# Designing a minibinder against a bacterial HEPN domain protein

A leucine lies at the centre of this binding site, on a helical surface edged with polar and charged residues. The target is a bacterial HEPN domain-containing protein, possibly one domain of it, and the binder is a helical minibinder of 86 residues.

Target sequence: MKHATDAALDQLDALLILLRQIEGLREKKRGTFYRRSSAFLHFHEDPKGLFADLRYPDDWHRFPVNTEAEQNALVTAARDLLQSLQATQSTRRTA

Starting design: SERERVRRALRLAGGFAIDQLRRGVPPAEAQEFLSRASLDLALRYDRRDVTEFAFRTAREVSKAAGLGEASLRRFQREFRRRLAAQ

Predicted structure:
């Protein structure tokens, strides 16, 4: 498993466009998304296909991203996770 | 081809918007997502291709949301305004 090449990322152009619309993420380098200062989502390629790694509080979780349904599921998971992290952070802030 | 990449990107964005409608997301939010994705595409790809596929996809999203032709025309007018402002 290696970081996705530009050729692999070209196959994911549609997915990257959707991810760029998510508030709270910054694409510091093509295909690598950060939440604040921490890596949040990036892509890998493997003989079995293309994968995204999404950073949960406990560990990275791996998602296949080869089909439209898989790509939609990743976008949903990323948005849900980001909303959860923002809600948790808001309740922990001190005045 | 670049045109085919635009077609695929907007098809994916439309499918996602429709999936969000099925999850109970308000129609206006789903339409805004499609509009923002399309405007981002227009920064990198042929604006005529982007507009063509964005309008085709917006029609599909409007149908899925139960919205009429007036809503679609509003989307189209607003998209053209935002595109010109880029």
């Amino acid at each position: 498993m290696k970081h996705a090449t530009d050729a692999a990322l070209d196959q994911l152009d549609a997915l990257l466009i959707l991810l760029r619309q998510i508030e709270g993420l910054r694409e510091k380098k093509r295909g690598t998304f950060y939440r604040r200062s921490s890596a949040f989502l990036h892509f890998h390629e493997d003989p079995k296909g293309l994968f995204a790694d999404l950073r949960y509080p406990d560990d990275w979780h791996r998602f296949p991203v080869n089909t439209e349904a898989e790509q939609n599921a990743l976008v949903t998971a990323a948005r849900d996770l980001l909303q959860s992290l923002q809600a948790t952070q808001s309740t922990r802030r001190t005045a | 081809s670049e045109r085919e990449r635009v077609r695929r990107a907007l098809r994916l964005a439309g499918g996602f918007a429709i999936d969000q409608l099925r999850r109970g997301v308000p129609p206006a939010e789903a339409q805004e997502f499609l509009s923002r994705a399309s405007l981002d595409l227009a920064l990198r790809y042929d604006r005529r291709d982007v507009t063509e596929f964005a309008f085709r996809t917006a029609r599909e999203v409007s149908k899925a949301a139960g919205l009429g032709e007036a809503s679609l025309r509003r989307f189209q007018r607003e998209f053209r305004r935002r595109l010109a402002a880029q």

Every structure and outcome here is computed, by modelling and comparing interfaces, and none is measured. Target residues are labelled as such; all others belong to the binder.

At the start, helix 1 of the binder lays Leu12 and Phe16 against target Leu18 and its neighbours, while Arg5, Arg11 and Arg23 form salt bridges with target Asp13, Glu68 and Asp80. Helix 2 sets Phe33 against target Leu18 and Gln21, and Leu41 against target Ile17. Each mutant is made from, and compared with, the best design so far, called the working design.

## 1. Phe16 to Tyr, Leu43 to Arg

This mutant scores above the starting design. Tyr16 keeps the ring's contacts with target Leu18 and Val75, adds target Asn72, and hydrogen bonds to target Arg79, which Phe16 only rests against. A hydroxyl-tipped ring plausibly suits this border between nonpolar and charged surface. Position 43 has no steady target contact either way. Both changes enter the working design.

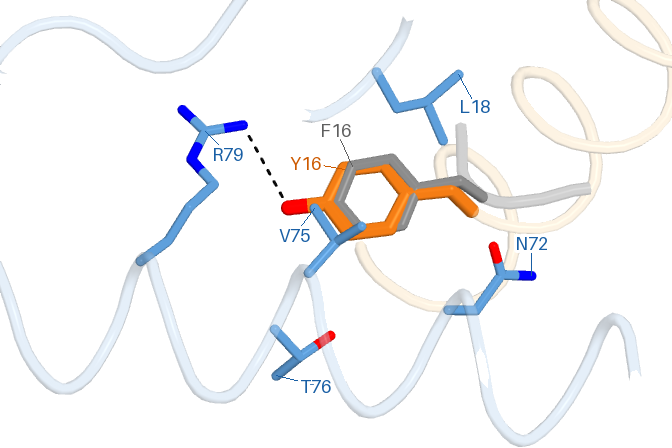
Phe16 to Tyr beside target Leu18, Asn72, Val75 and Arg79, with the old side chain gray, the new one orange and target residues blue. The close-ups each come from a single predicted structure, whose polar contacts are dashed; a bond that most other predictions lack is treated as absent in the text.

## 2. Glu29 to Arg, Phe33 to Glu, Asp40 to Leu

Predicted affinity is much lower. Glu33 forms a salt bridge with target Arg79 but gives up the ring's packing against target Leu18 and Gln21, and Tyr16 also leaves that leucine. The new charge pair probably cannot replace the nonpolar cover. Arg29 makes no lasting contact, and Leu40 meets target Ile17.

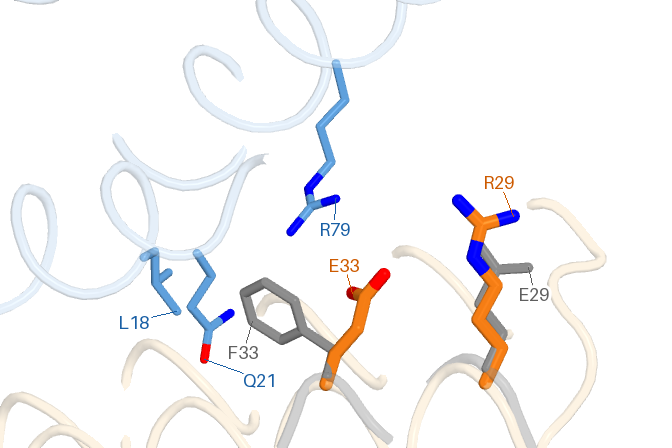
Phe33 to Glu and Glu29 to Arg, with target Leu18, Gln21 and Arg79.

## 3. Arg5 to Lys, Ala13 to Gly, Asp40 to Leu

The mutant ranks lower. Lys5 and Gly13 only graze the target, like their predecessors, while Leu40 settles against target Arg20 and Gln21. Tyr16 loses target Leu18. Glycine may loosen helix 1, though the three effects cannot be separated.

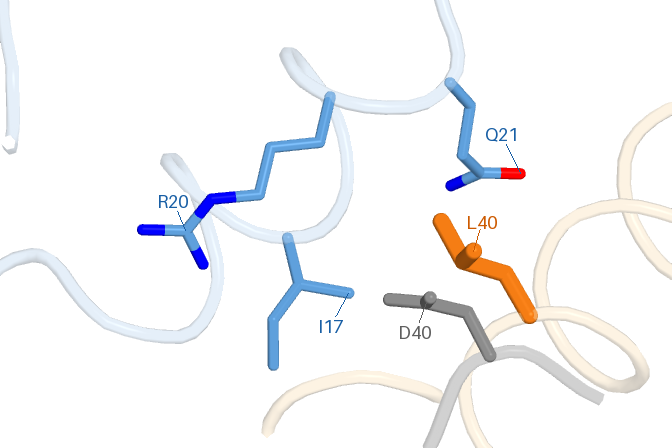
Asp40 to Leu near target Ile17, Arg20 and Gln21.

## 4. Phe33 to Gln, Asp40 to His, Leu41 to Lys

These changes underperform badly in silico, and the binder cannot be placed reliably. In the working design, Phe33 and Leu41 cover target Leu18 and Ile17, so polar replacements likely strip helix 2 of its hydrophobic footing.

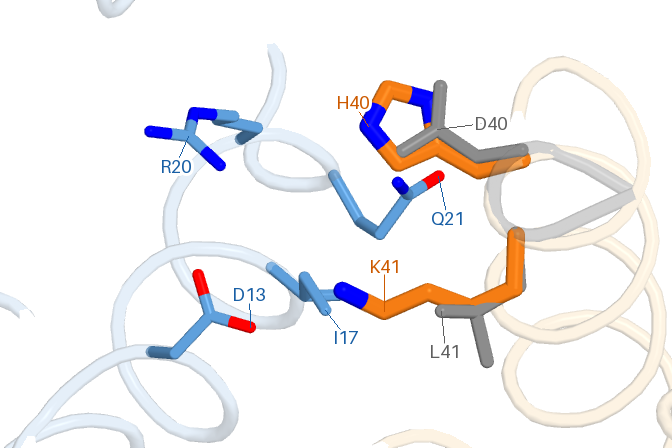
Asp40 to His and Leu41 to Lys, laid onto the earlier design's pose, with target Ile17, Arg20 and Gln21.

## 5. Arg5 to Leu, Arg23 to Leu, Asp40 to Lys

The combination is predicted to be harmless, ranking about level. Leu5 lies against target Asp13 and Ile17, and Lys40 hydrogen bonds to the backbone of target Arg20. Leu23, however, forfeits the salt bridge to target Asp80. Gains and losses appear to cancel, and the working design stays as it is.

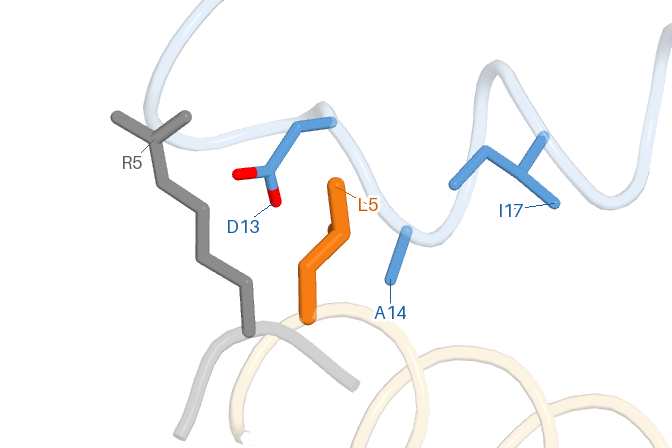
Arg5 to Leu beside target Asp13, Ala14 and Ile17.

## 6. Arg23 to Gln, Ala37 to Glu

This pair scores far below the working design. Glu37 hydrogen bonds to target Gln21, but Gln23 loses the bridge to target Asp80, and Tyr16 loses target Leu18 and its hydrogen bond to target Arg79. Mutant 5 tolerates losing the same bridge, albeit with gains elsewhere, so a carboxylate near the nonpolar patch may be the greater problem.

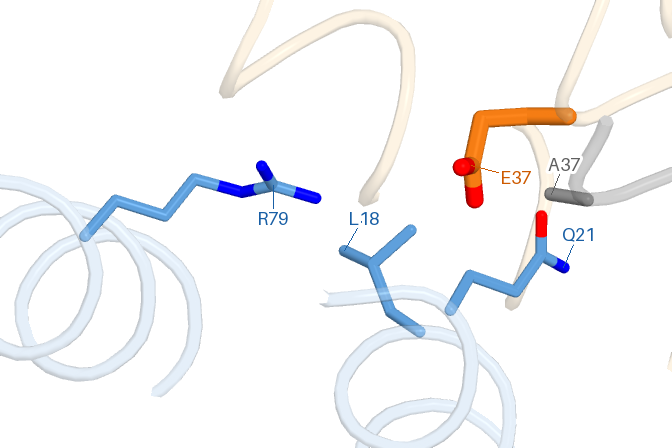
Ala37 to Glu with target Leu18, Gln21 and Arg79.

## 7. Leu12 to Trp, Gly15 to Tyr, Glu29 to Leu

The mutant ranks far lower. The binder shifts on the target: Trp12 retains target Leu15 and Leu18 but lets go of target Ala14 and Glu68, and Tyr15 reaches target Arg79, to which Tyr16 no longer hydrogen bonds. Two large new rings seem too bulky for the original seating of helix 1. Leu29 has no stable partner on the target.

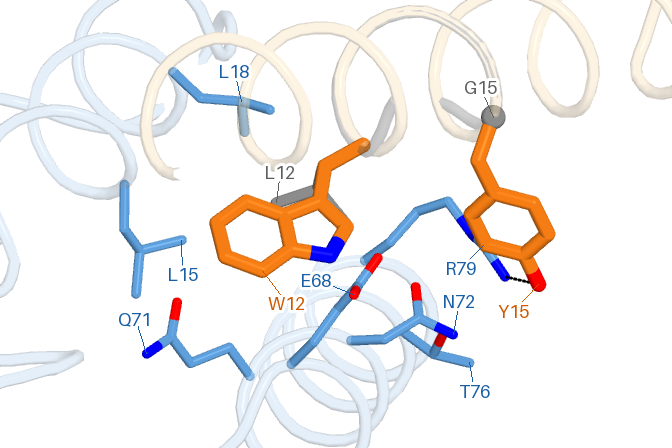
Leu12 to Trp and Gly15 to Tyr, with the old binder laid onto the new pose, near target Leu15, Leu18, Asn72 and Arg79.

## 8. Ser35 to Ala, Ala37 to Val, Lys63 to Arg

Predicted affinity is much higher. Where Ala37 only brushes target Gln21, Val37 fits against both that residue and target Leu18. Helix 1 gains too, with Leu12, Ala13 and Tyr16 reaching target Asn72, Leu18 and Thr76 respectively. Valine probably fills a gap beside the central leucine. Ala35 and Arg63 make no steady target contact, though they could help indirectly. All three changes are carried forward.

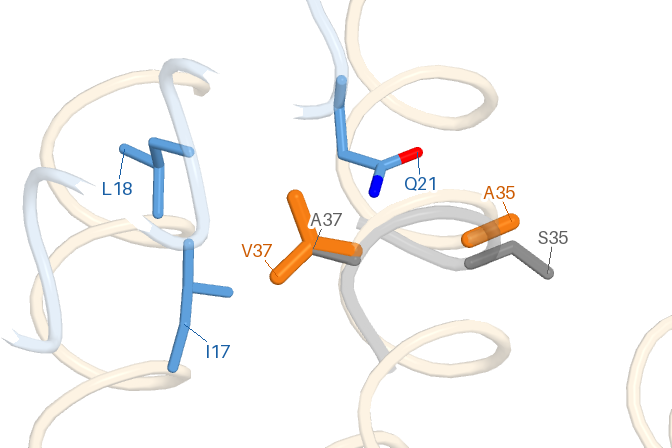
Ala37 to Val and Ser35 to Ala, with target Ile17, Leu18 and Gln21.

## 9. Arg11 to Asn, Leu12 to Arg, Ala13 to Tyr

Together these are predicted to be very harmful. No dependable pose emerges, so only the old contacts offer clues. The changes remove the charge that pairs with target Glu68, put a charge where Leu12 meets target Ala14, Leu15 and Leu18, and may crowd the neighbouring space with a ring.

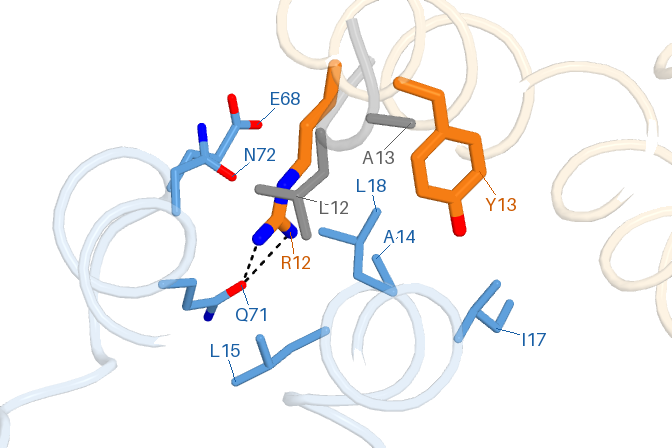
Leu12 to Arg and Ala13 to Tyr, with target Ala14, Leu15, Leu18 and Glu68.

## 10. Ala9 to Trp, Tyr16 to Gln

This mutant underperforms in silico. Trp9 keeps target Ala14 and Ile17 and hydrogen bonds to target Asp13, whose salt bridge passes from Arg5 to Arg8. Gln16 still touches target Leu18 and Val75 and bonds to target Thr76, but no longer to target Arg79. The new polar contacts may not repay the loss of the ring.

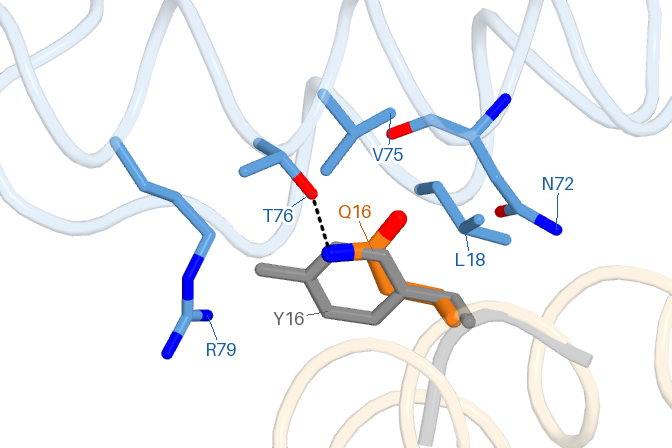
Tyr16 to Gln among target Leu18, Val75, Thr76 and Arg79.

## 11. Arg5 to Tyr, Ala9 to Met, Tyr16 to Val

The result ranks far lower, and its placement on the target is uncertain. Tyr5 cannot form a salt bridge with target Asp13, Met9 needs more room than alanine, and Val16 is presumably too short to span target Leu18 and Arg79. Any of these could contribute.

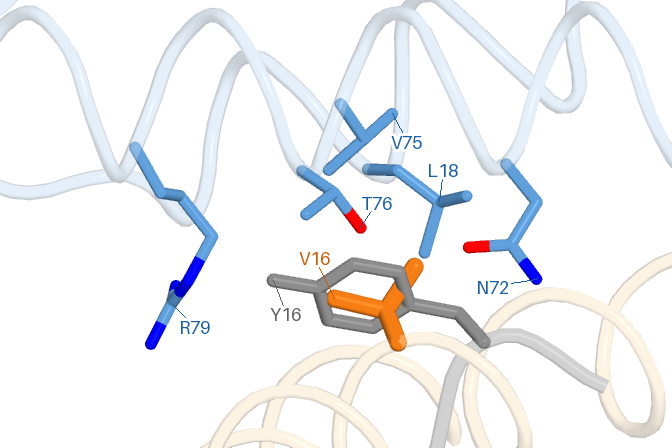
Tyr16 to Val with target Leu18, Asn72, Val75 and Arg79.

## 12. Tyr16 to Phe, Val37 to Ala

Restoring these two starting residues leaves predicted affinity much lower. Phe16 keeps the same neighbours but cannot hydrogen bond to target Arg79, and Ala37 falls short of target Leu18. Ala35, Arg43 and Arg63 are still present, which suggests that the earlier gains depend on Tyr16, Val37 or both.

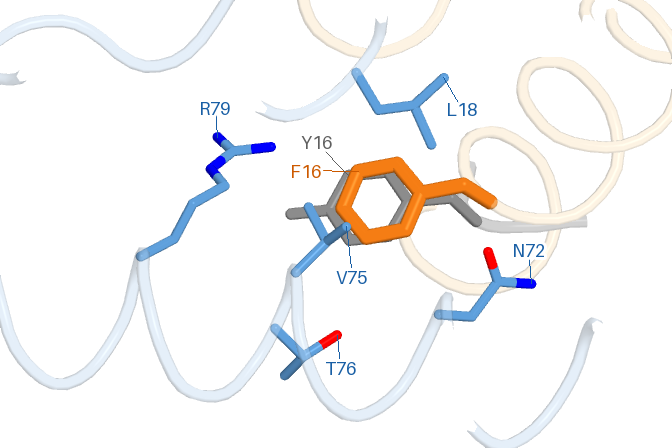
Tyr16 to Phe among target Leu18, Val75, Thr76 and Arg79.

## 13. Asp19 to Glu, Val37 to Ala

The mutant scores far below the working design. Position 19 loses only a glancing contact with target Asn72, whereas both position 37 and Ala13 come away from target Leu18. With Tyr16 retained this time, the missing valine is the likelier cause, although it is not tested alone.

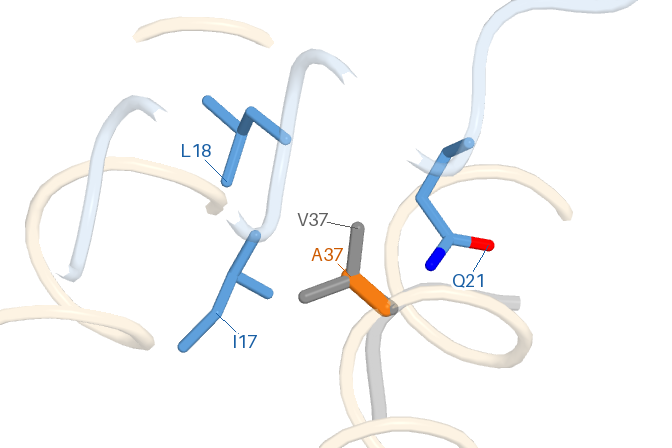
Val37 to Ala near target Ile17, Leu18 and Gln21.

## 14. Arg23 to Asn, Val37 to Thr, Leu41 to Tyr

This set is predicted to be strongly harmful. Threonine has valine's shape but trades a methyl for a hydroxyl, and it hardly reaches target Leu18 and Gln21. Asn23 loses target Thr76 and Asp80, while Tyr41 stays on target Ile17. A nonpolar preference at position 37 would fit, but the losses at position 23 may count too.

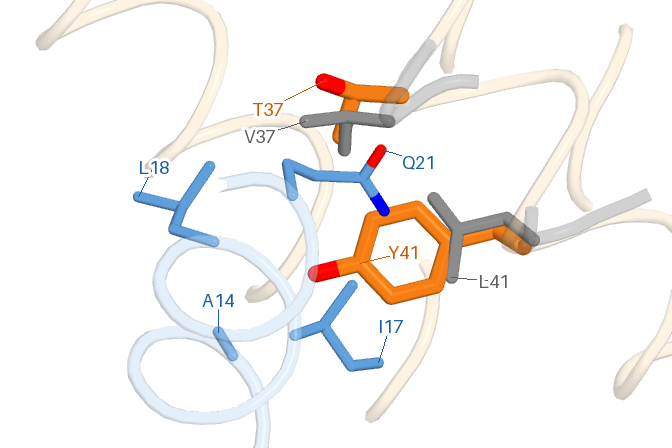
Val37 to Thr and Leu41 to Tyr, with target Ile17, Leu18 and Gln21.

## 15. Leu12 to Arg, Ala13 to Ile, Gly15 to Leu

In silico, the mutant underperforms by a wide margin. Arg12 makes a salt bridge with target Glu68 and a hydrogen bond to the backbone of target Gln11, but abandons target Leu15 and Leu18. Ile13 keeps target Leu18, the binder's Leu15 only skims the surface, and Arg23 loses target Asp80. Polar bonds again seem a poor exchange for hydrophobic packing.

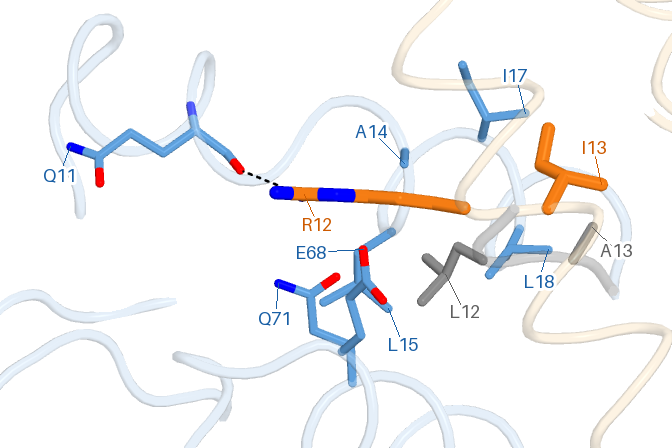
Leu12 to Arg and Ala13 to Ile, with target Gln11, Leu15, Leu18 and Glu68.

## 16. Arg11 to Pro, Arg36 to Tyr, Leu41 to Phe

Predicted affinity is far lower, with no trustworthy pose. Replacing Arg11 and Arg36 removes the salt bridges to target Glu68 and Glu23, and proline is likely to disrupt helix 1. How Phe41 suits target Ile17 cannot be read from this mutant.

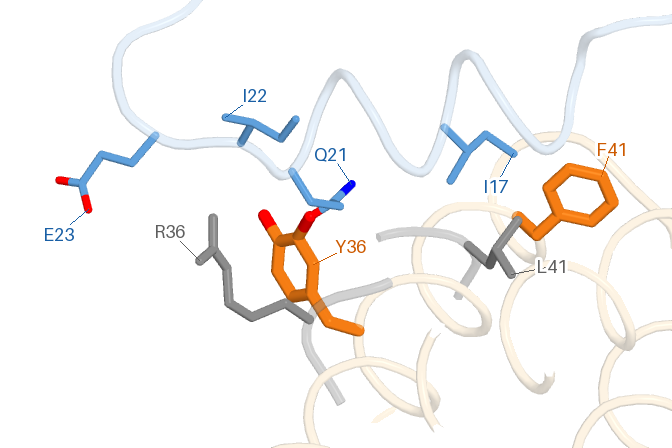
Arg36 to Tyr and Leu41 to Phe, with target Ile17, Gln21 and Glu23.

## 17. Ala13 to Phe, Leu41 to Ala

This pair ranks lower. Phe13 spreads across target Ala14, Ile17 and Leu18, while Ala41 retains little contact with target Ile17. Ala9 loses target Ala14, and Leu12 loses target Leu15 and Asn72, so the ring may be lifting its neighbours off the surface.

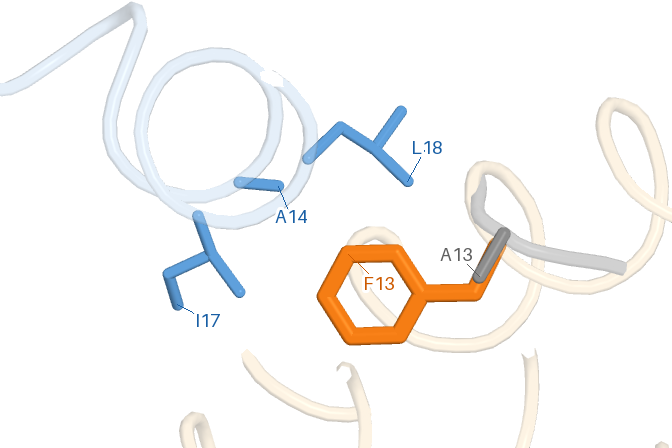
Ala13 to Phe against target Ala14, Ile17 and Leu18.

## 18. Leu12 to Ser, Phe33 to Met

These changes score far below the working design. Small, polar Ser12 keeps only traces of the leucine's contacts, and flexible Met33 just grazes target Leu18. Ala13 and Val37 also lose that residue, suggesting that the side chains around it depend on one another.

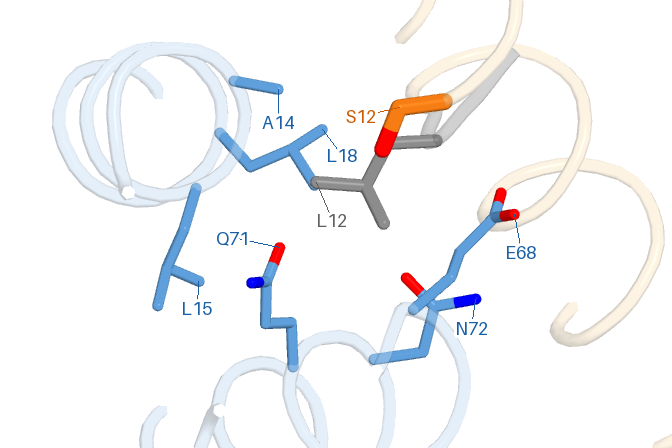
Leu12 to Ser with target Ala14, Leu15, Leu18 and Glu68.

## The final design

Mutant 8 is the best overall and ranks far above the start. It carries Phe16 to Tyr, Ser35 to Ala, Ala37 to Val, Leu43 to Arg and Lys63 to Arg. Its interface is predicted with confidence, though whether it really binds is unknown.

Final sequence: SERERVRRALRLAGGYAIDQLRRGVPPAEAQEFLARVSLDLARRYDRRDVTEFAFRTAREVSRAAGLGEASLRRFQREFRRRLAAQ

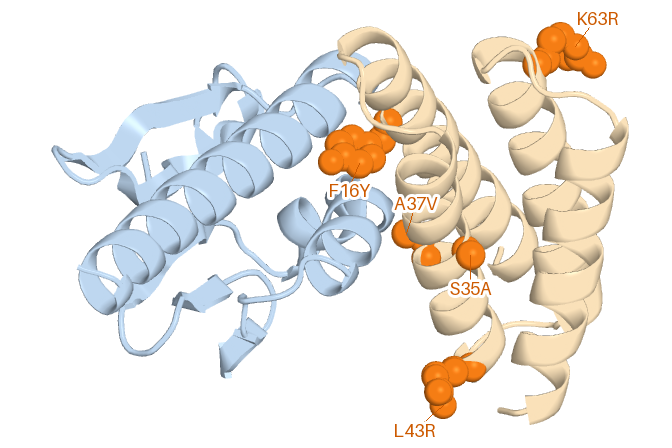
The whole final complex, with the target pale blue, the binder pale orange and side chains that differ from the start as orange spheres.

## What this target wants from a binder

The predictions favor a close-fitting hydrophobic cluster around target Leu18: leucine at position 12, small alanine at 13, aromatic rings at 16 and 33, and compact, nonpolar valine at 37. Tyrosine appears to suit position 16 because it also hydrogen bonds to target Arg79. Ala9 and Leu41 extend the cover over target Ile17. Since every mutant combines changes, these individual preferences are inferences.

Around the rim, the favored design pairs Arg5, Arg11, Arg23 and Arg36 with target Asp13, Glu68, Asp80 and Glu23, while Gln20 and Asp40 hydrogen bond to target Thr76 and Gln21. Positions 5, 23 and 40 show some latitude when new contacts offset the losses.

The predictions disfavor charged or small polar residues in the central cluster, even when they gain a salt bridge or hydrogen bond. They also argue against shrinking Val37, putting large rings at positions 12, 13 or 15, and introducing proline or extra glycine into helix 1.